# Fitting a minibinder to a toxin-activating acyltransferase

How can a small protein cover an oily patch without stranding the polar groups around it? This site on a bacterial RTX toxin-activating lysine-acyltransferase mixes methionine, valine, leucine and proline with charged side chains and exposed backbone. Burying the oily groups is generally favorable, while polar groups need new partners when they lose their water.

All structures and binding effects here are computational predictions, not measurements.

Target sequence: MTHKNNGDTGASPFTHDAPEGAVRSVSQVFGEVVWLMSQSPLHKNFFIADLEWMIMVPVMLKQFRMFYDQDKPIGCAFWGTVSDEVEERLKSGNAKLKPQDWKSGDNLWCIEVIAPFGGHEAMLQDLKENVFAEREISYLWNEDGKGVVKSV

Starting binder, a helical protein of 66 residues: MTEEEVKEKVIELARKKGLSDEQIKVILEIYSVSELEEFLNEDPEFLDEVLDYFLNNSETFAKIVQ

The predicted pose of the binder on its target:
């Protein structure tokens, strides 16, 4: 068994868990995500009511990952394992999931990445490499005003 | 821990918090035994807050299994 980082590409700009010895809690994660959303032009105009479907459901399912620079949150990502029906809705550009959609099937999708300070692609690559080794992860990307289905 | 031991421990914790048998049944449908064991062993504060949230927001979690 070997654990190797190829140093030629530089070190990752983030860590993945709270500082050593810190207690992982839902309220701690929730607060950090809301803080990130407040600084994201794409996310700062959500209503508090939207936090249930967007944050609380995937957090409670442990279908999320936090990204830190030292002890400061710099990003988060949420994923779902969705049914074929839900996948078709996502492909049509509708990323709002009902609570039952997040764990409805076997299609792996990254539903949201909140990265107000940059690093979106590195965070997606981290998910592929460190959470879902060898699984393809689908996601929507805005390309010239169009929702395009991509994967990593 | 055996599957039954994991479930019994989660049921005990949930009942201490005041969750109903119906709420507990939904929790056991949402999470696999493996996930519940991971909570108990590695993330007990996380589980504690999950139970609190479910007690106060049970309709949301009931929808997850529907």

Each mutant is made from and compared with the parent, the best design so far. Changes are always in the binder.

## Mutant 1

Does Thr60 to Tyr make the binder bind better?

Result: Yes, predicted binding rises sharply, and this becomes the parent. Threonine, in helix 5, hydrogen-bonds to target Glu52 and touches target Pro99. Tyrosine gives up the bond but touches both residues and reaches target Val57. Covering more oily surface probably outweighs the lost bond.

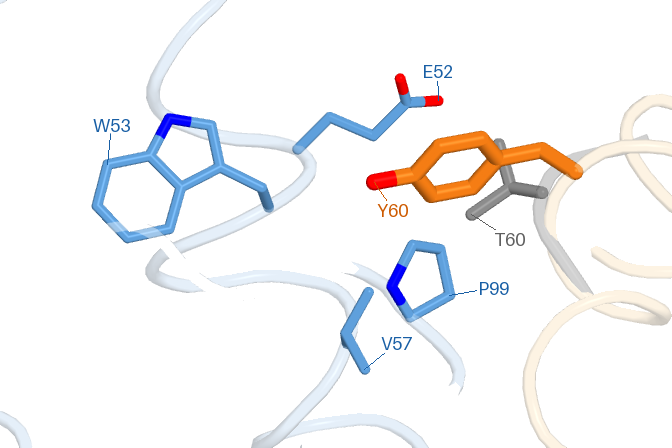
Thr60 to Tyr near target Glu52, Trp53, Val57 and Pro99, with the old side chain gray, the new one orange and target residues blue. In every panel, a dashed line is a polar contact in that particular model; some don't hold up in repeat predictions, and the text doesn't count them.

## Mutant 2

Does Glu49 to Val bring about stronger binding?

Result: No, predicted binding weakens greatly, so the parent stays. From helix 4, glutamate hydrogen-bonds to the backbone of target Val26 and Ser27 and to the Ser27 side chain. Valine still touches target Val26 but has no polar tip, probably leaving those groups unpartnered.

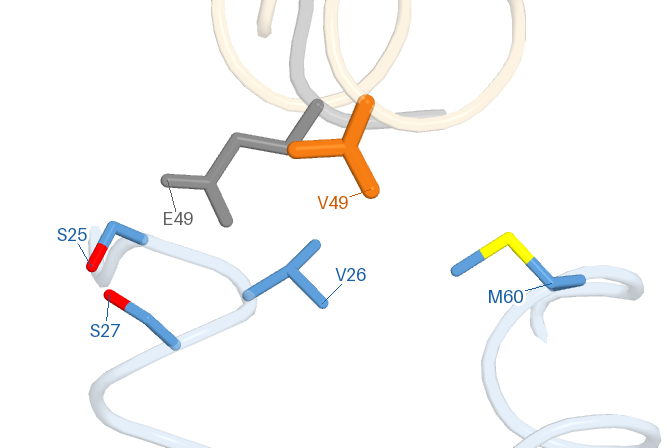
Glu49 to Val near target Ser25, Val26 and Ser27.

## Mutant 3

Would Glu45 to Asp with Tyr53 to Ile compromise the binder's hold?

Result: Unlikely; the predicted hold is about the same, and the parent stays. Both helix 4 side chains shrink. Aspartate keeps target Val23 but loses Ser25, while isoleucine keeps target Met60 but loses Met56. New hydrogen bonds, from binder Glu49 to target Ser25 and binder Asn57 to target Glu52, may compensate.

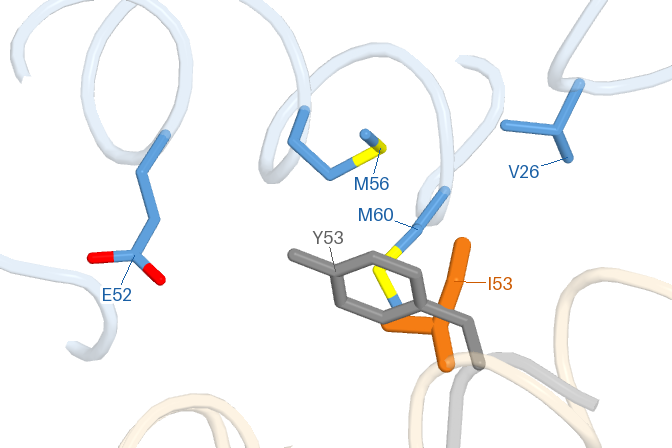
Tyr53 to Ile near target Glu52, Met56 and Met60.

## Mutant 4

How does Glu38 to Tyr with Ile64 to Met compare with the parent?

Result: It is predicted to bind much more weakly and is dropped. In helix 3, tyrosine forfeits glutamate's salt bridge to target Lys62. In helix 5, methionine meets target Val57, Leu61 and Pro99, as isoleucine does. Mutant 3 loses the same bridge harmlessly, so the cause is unclear.

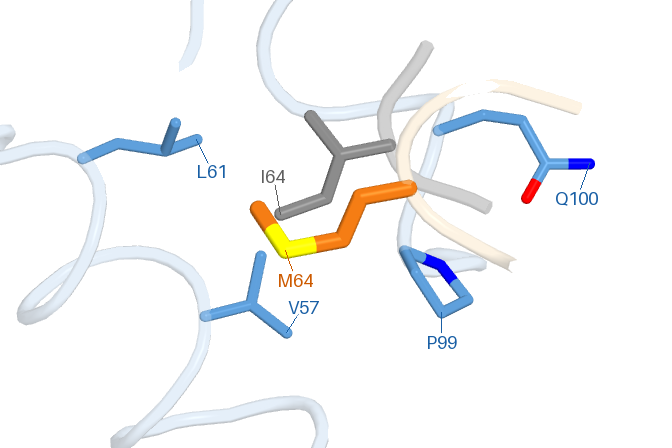
Ile64 to Met near target Val57, Leu61 and Pro99.

## Mutant 5

Do Tyr31 to Phe and Asp43 to Asn improve binding together?

Result: No, predicted binding is far worse, and neither is kept. Both sit in loops. Phenylalanine keeps target Leu61 but loses tyrosine's contact with target Met60, including a hydrogen bond to its backbone. Neutral asparagine loses the salt bridge to target Lys62. Either loss could be responsible.

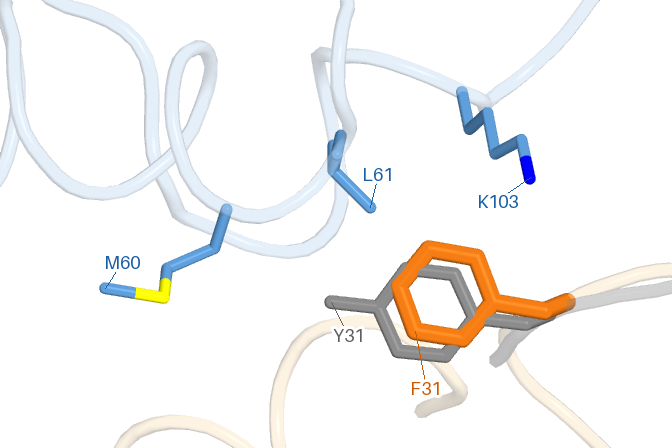
Tyr31 to Phe near target Met60, Leu61 and Lys103.

## Mutant 6

Does Glu45 to Gln strengthen binding?

Result: No; predicted binding roughly matches that of the parent, which stays. Glutamine still rests against target Val23 but loses Ser25. This position appears not to need its charge.

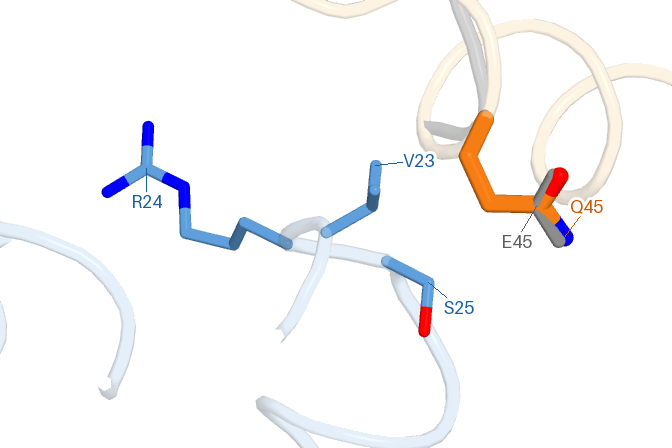
Glu45 to Gln near target Val23, Arg24 and Ser25.

## Mutant 7

Would Ile64 to Leu loosen the hold?

Result: Yes, the predicted hold weakens, so isoleucine stays. Leucine keeps target Leu61 and Pro99 but loses Val57. The two side chains are the same size and branch differently, suggesting that shape matters here.

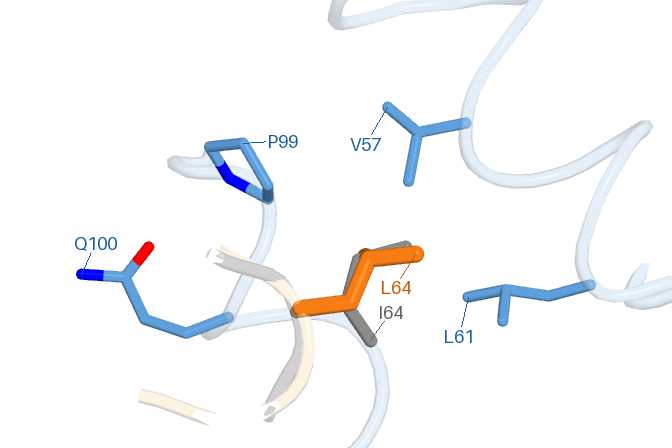
Ile64 to Leu near target Val57, Leu61 and Pro99.

## Mutant 8

How does the Glu49 to Gln mutant bind?

Result: It is predicted to bind much as the parent does and is not kept. Glutamine loses the bonds to target Ser27, gains contact with target Ser25 and keeps the hydrogen bond to target Val26's backbone. Given valine's result, that bond seems more important than the charge.

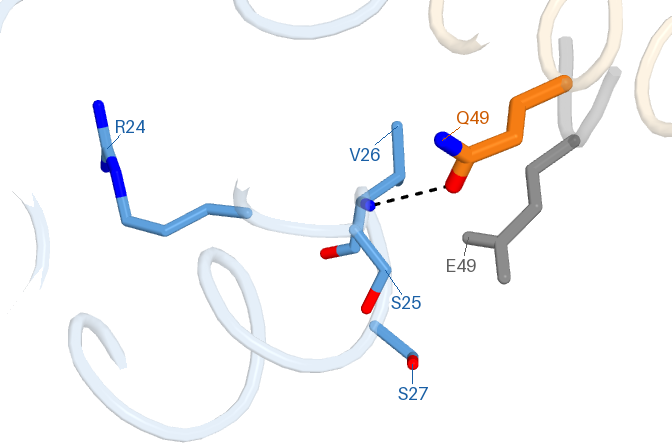
Glu49 to Gln near target Ser25, Val26 and Ser27.

## Mutant 9

Do Ile30 to Phe and Phe46 to Tyr improve binding together?

Result: Yes, predicted binding goes up, and both enter the parent. In helix 2, position 30 keeps its backbone hydrogen bond to target Lys103, while the new ring reaches target Val57, Leu61 and Pro99. In helix 4, tyrosine stays against target Ser25, Val26 and Lys62, trades Phe64 for Arg24, and hydrogen-bonds to target Val59's backbone. Either the added oily contact or the new bond could explain the gain.

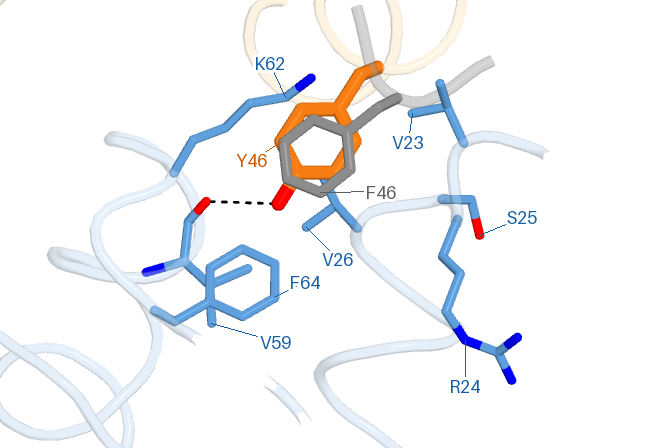
Phe46 to Tyr near target Arg24, Val26, Val59, Lys62 and Phe64.

## Mutant 10

Does Tyr31 to Val with Val50 to Trp bring about stronger binding?

Result: No, predicted binding falls steeply, and both are dropped. Valine at 31 loses target Met60 and only grazes Leu61. Tryptophan, in helix 4, touches target Met60 just as Val50 does. The missing tyrosine is a plausible cause, though tryptophan's bulk may also hurt.

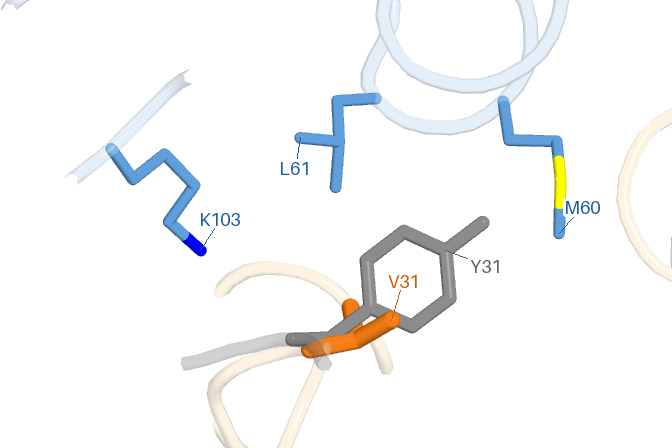
Tyr31 to Val near target Met60, Leu61 and Lys103.

## Mutant 11

Would Ser58 to Pro compromise the hold?

Result: Unlikely; the predicted hold tightens, making this the parent. Neither residue has lasting contact with the target, and binder Phe30 and Phe61 even lose target Val57, so contacts do not explain the gain. Proline may steady the start of helix 5, where it sits.

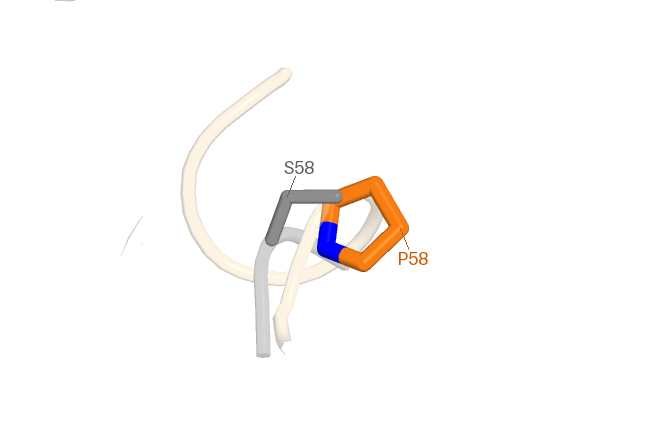
Ser58 to Pro, with no target residue close enough to draw.

## Mutant 12

How does Lys63 to Glu compare with the parent?

Result: Predicted binding is about equal, so lysine stays. From helix 5, lysine skims target Gln100, and glutamate skims target Lys98 and Gln100. Such glancing contact probably makes the charge reversal unimportant.

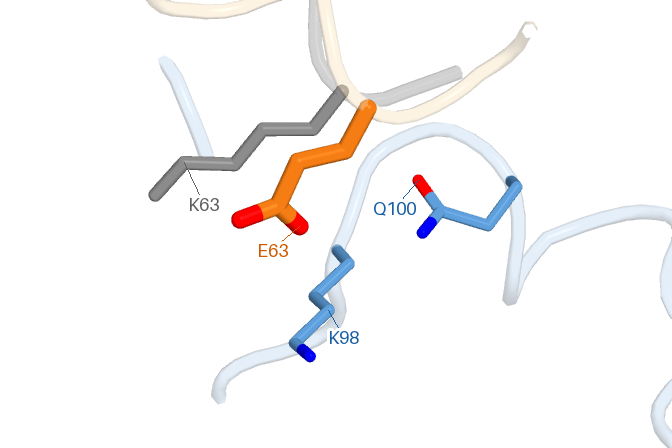
Lys63 to Glu near target Lys98 and Gln100.

## Mutant 13

Does Asn57 to His make the binder bind better?

Result: No, predicted binding stays about the same, and asparagine remains. Either loop residue only brushes target Glu52, so the ring apparently adds little.

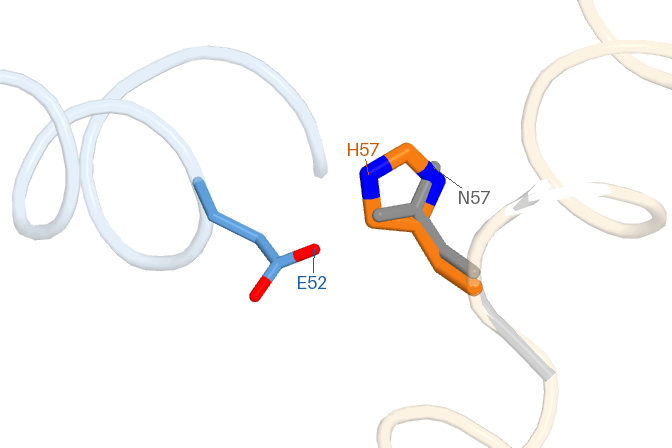
Asn57 to His near target Glu52.

## Mutant 14

Does Tyr31 to Ile with Asp43 to Glu strengthen binding?

Result: No, predicted binding weakens greatly, and the parent stays. Isoleucine loses target Met60 and merely brushes Leu61 and Lys103. Glutamate keeps the salt bridge to target Lys62 but lies less snugly against it. Suspicion falls on position 31, though this pair cannot settle it.

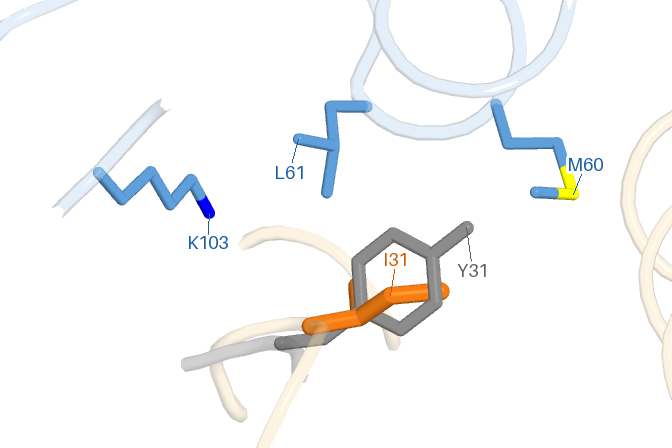
Tyr31 to Ile near target Met60, Leu61 and Lys103.

## Mutant 15

Would Ser32 to Pro loosen the hold?

Result: Yes, the predicted hold weakens, so serine stays. Both loop residues only graze target Lys103, but binder Phe30 loses its backbone hydrogen bond to that lysine. Proline's rigidity may bend the loop out of position.

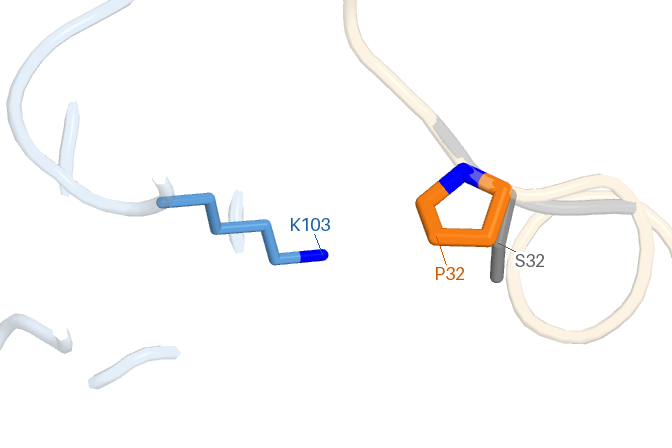
Ser32 to Pro near target Lys103.

## Mutant 16

How does the Glu35 to Ile mutant bind?

Result: It is predicted to bind far more weakly and is dropped. From helix 3, glutamate forms a salt bridge with target Lys103. Isoleucine makes only faint contact with target Leu61 and Lys103, probably too little to repay the lost charge pair.

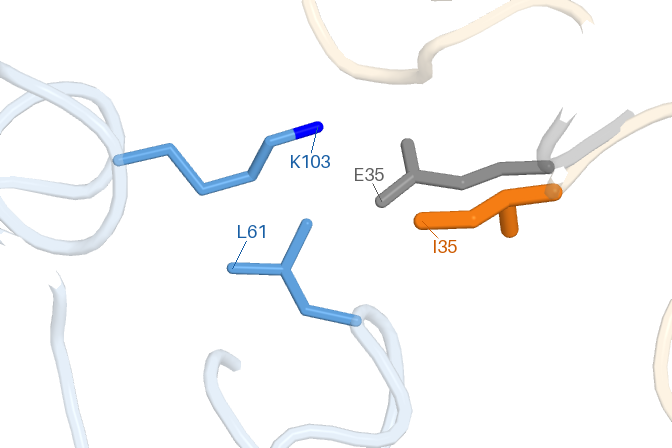
Glu35 to Ile near target Leu61 and Lys103.

## Mutant 17

Does Tyr31 to Ile alone improve binding?

Result: No, predicted binding is far worse, and tyrosine stays. The hydrogen bond to target Met60's backbone and the close fit against target Met60 and Leu61 disappear, although binder Phe30 gains target Val57 and Met60. This change is therefore enough to account for mutant 14's decline. Both ring and hydroxyl probably contribute.

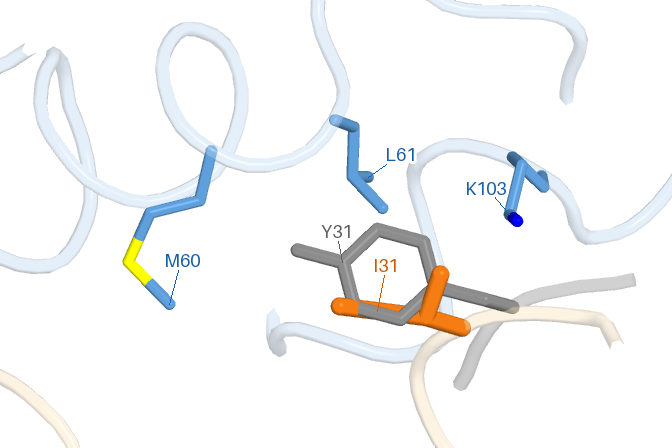
Tyr31 to Ile near target Met60, Leu61 and Lys103.

## Mutant 18

Does Glu4 to Lys bring about stronger binding?

Result: No; predicted binding is on a par with the parent, which stays. Neither residue, in helix 1, engages the target, which probably explains the indifference.

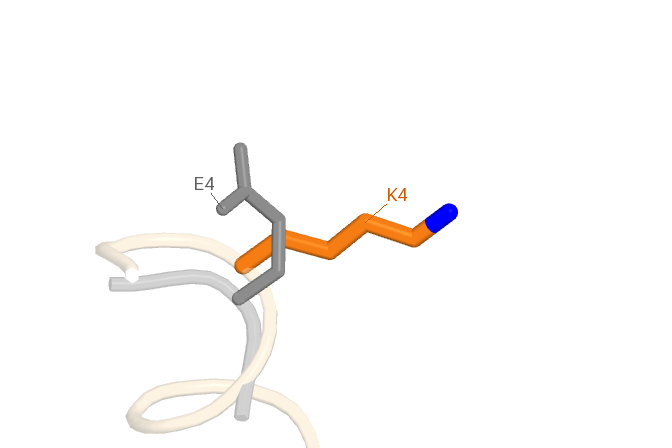
Glu4 to Lys, with no target residue close enough to draw.

## Mutant 19

Would Glu49 to Arg compromise the hold?

Result: Yes, the predicted hold is far weaker, and glutamate stays. The mutant cannot be placed reliably on the target, so its contacts are unknown. Unlike glutamate and glutamine, arginine has no side-chain oxygen to accept a hydrogen bond from target Val26's backbone, and it may also be too long.

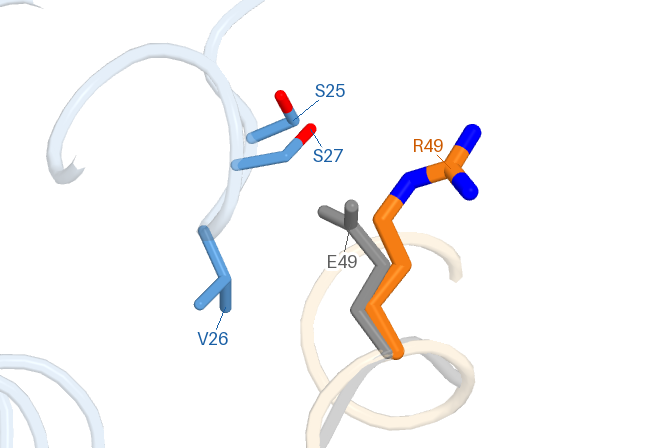
Glu49 to Arg, laid onto the parent's pose, near target Ser25, Val26 and Ser27.

## What does this target want from a binder?

The best design is mutant 11, which carries Ile30 to Phe, Phe46 to Tyr, Ser58 to Pro and Thr60 to Tyr. It is predicted to bind far better than the starting binder, with a confidently modelled interface.

Final sequence: MTEEEVKEKVIELARKKGLSDEQIKVILEFYSVSELEEFLNEDPEYLDEVLDYFLNNPEYFAKIVQ

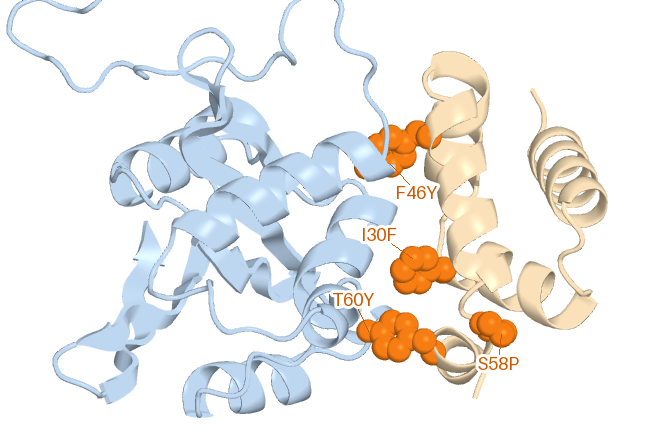
The final complex, with the target pale blue, the binder pale orange and side chains that differ from the start as orange spheres.

The predictions favor aromatic cover for the oily patch. Binder Tyr60 lies against target Trp53, Val57 and Pro99, and binder Phe30 against target Leu61 and Pro99. Binder Val50, Tyr53, Phe54 and Phe61 surround target Met60, while position 64, beside target Pro99, prefers isoleucine to leucine.

They also favor partners for the target's backbone: binder Tyr31 for target Met60, glutamate or glutamine at 49 for target Val26, and possibly binder Tyr46 for target Val59, although its benefit is inseparable from Phe30's. Binder Glu35 pairs with target Lys103, and binder Asp43 with target Lys62, though the latter is never tested alone.

Proline is favored at binder position 58, while positions 4, 45, 57 and 63 tolerate the changes tried. The predictions argue against replacing Tyr31, putting an oily side chain at 35 or 49, arginine at 49, or proline at 32.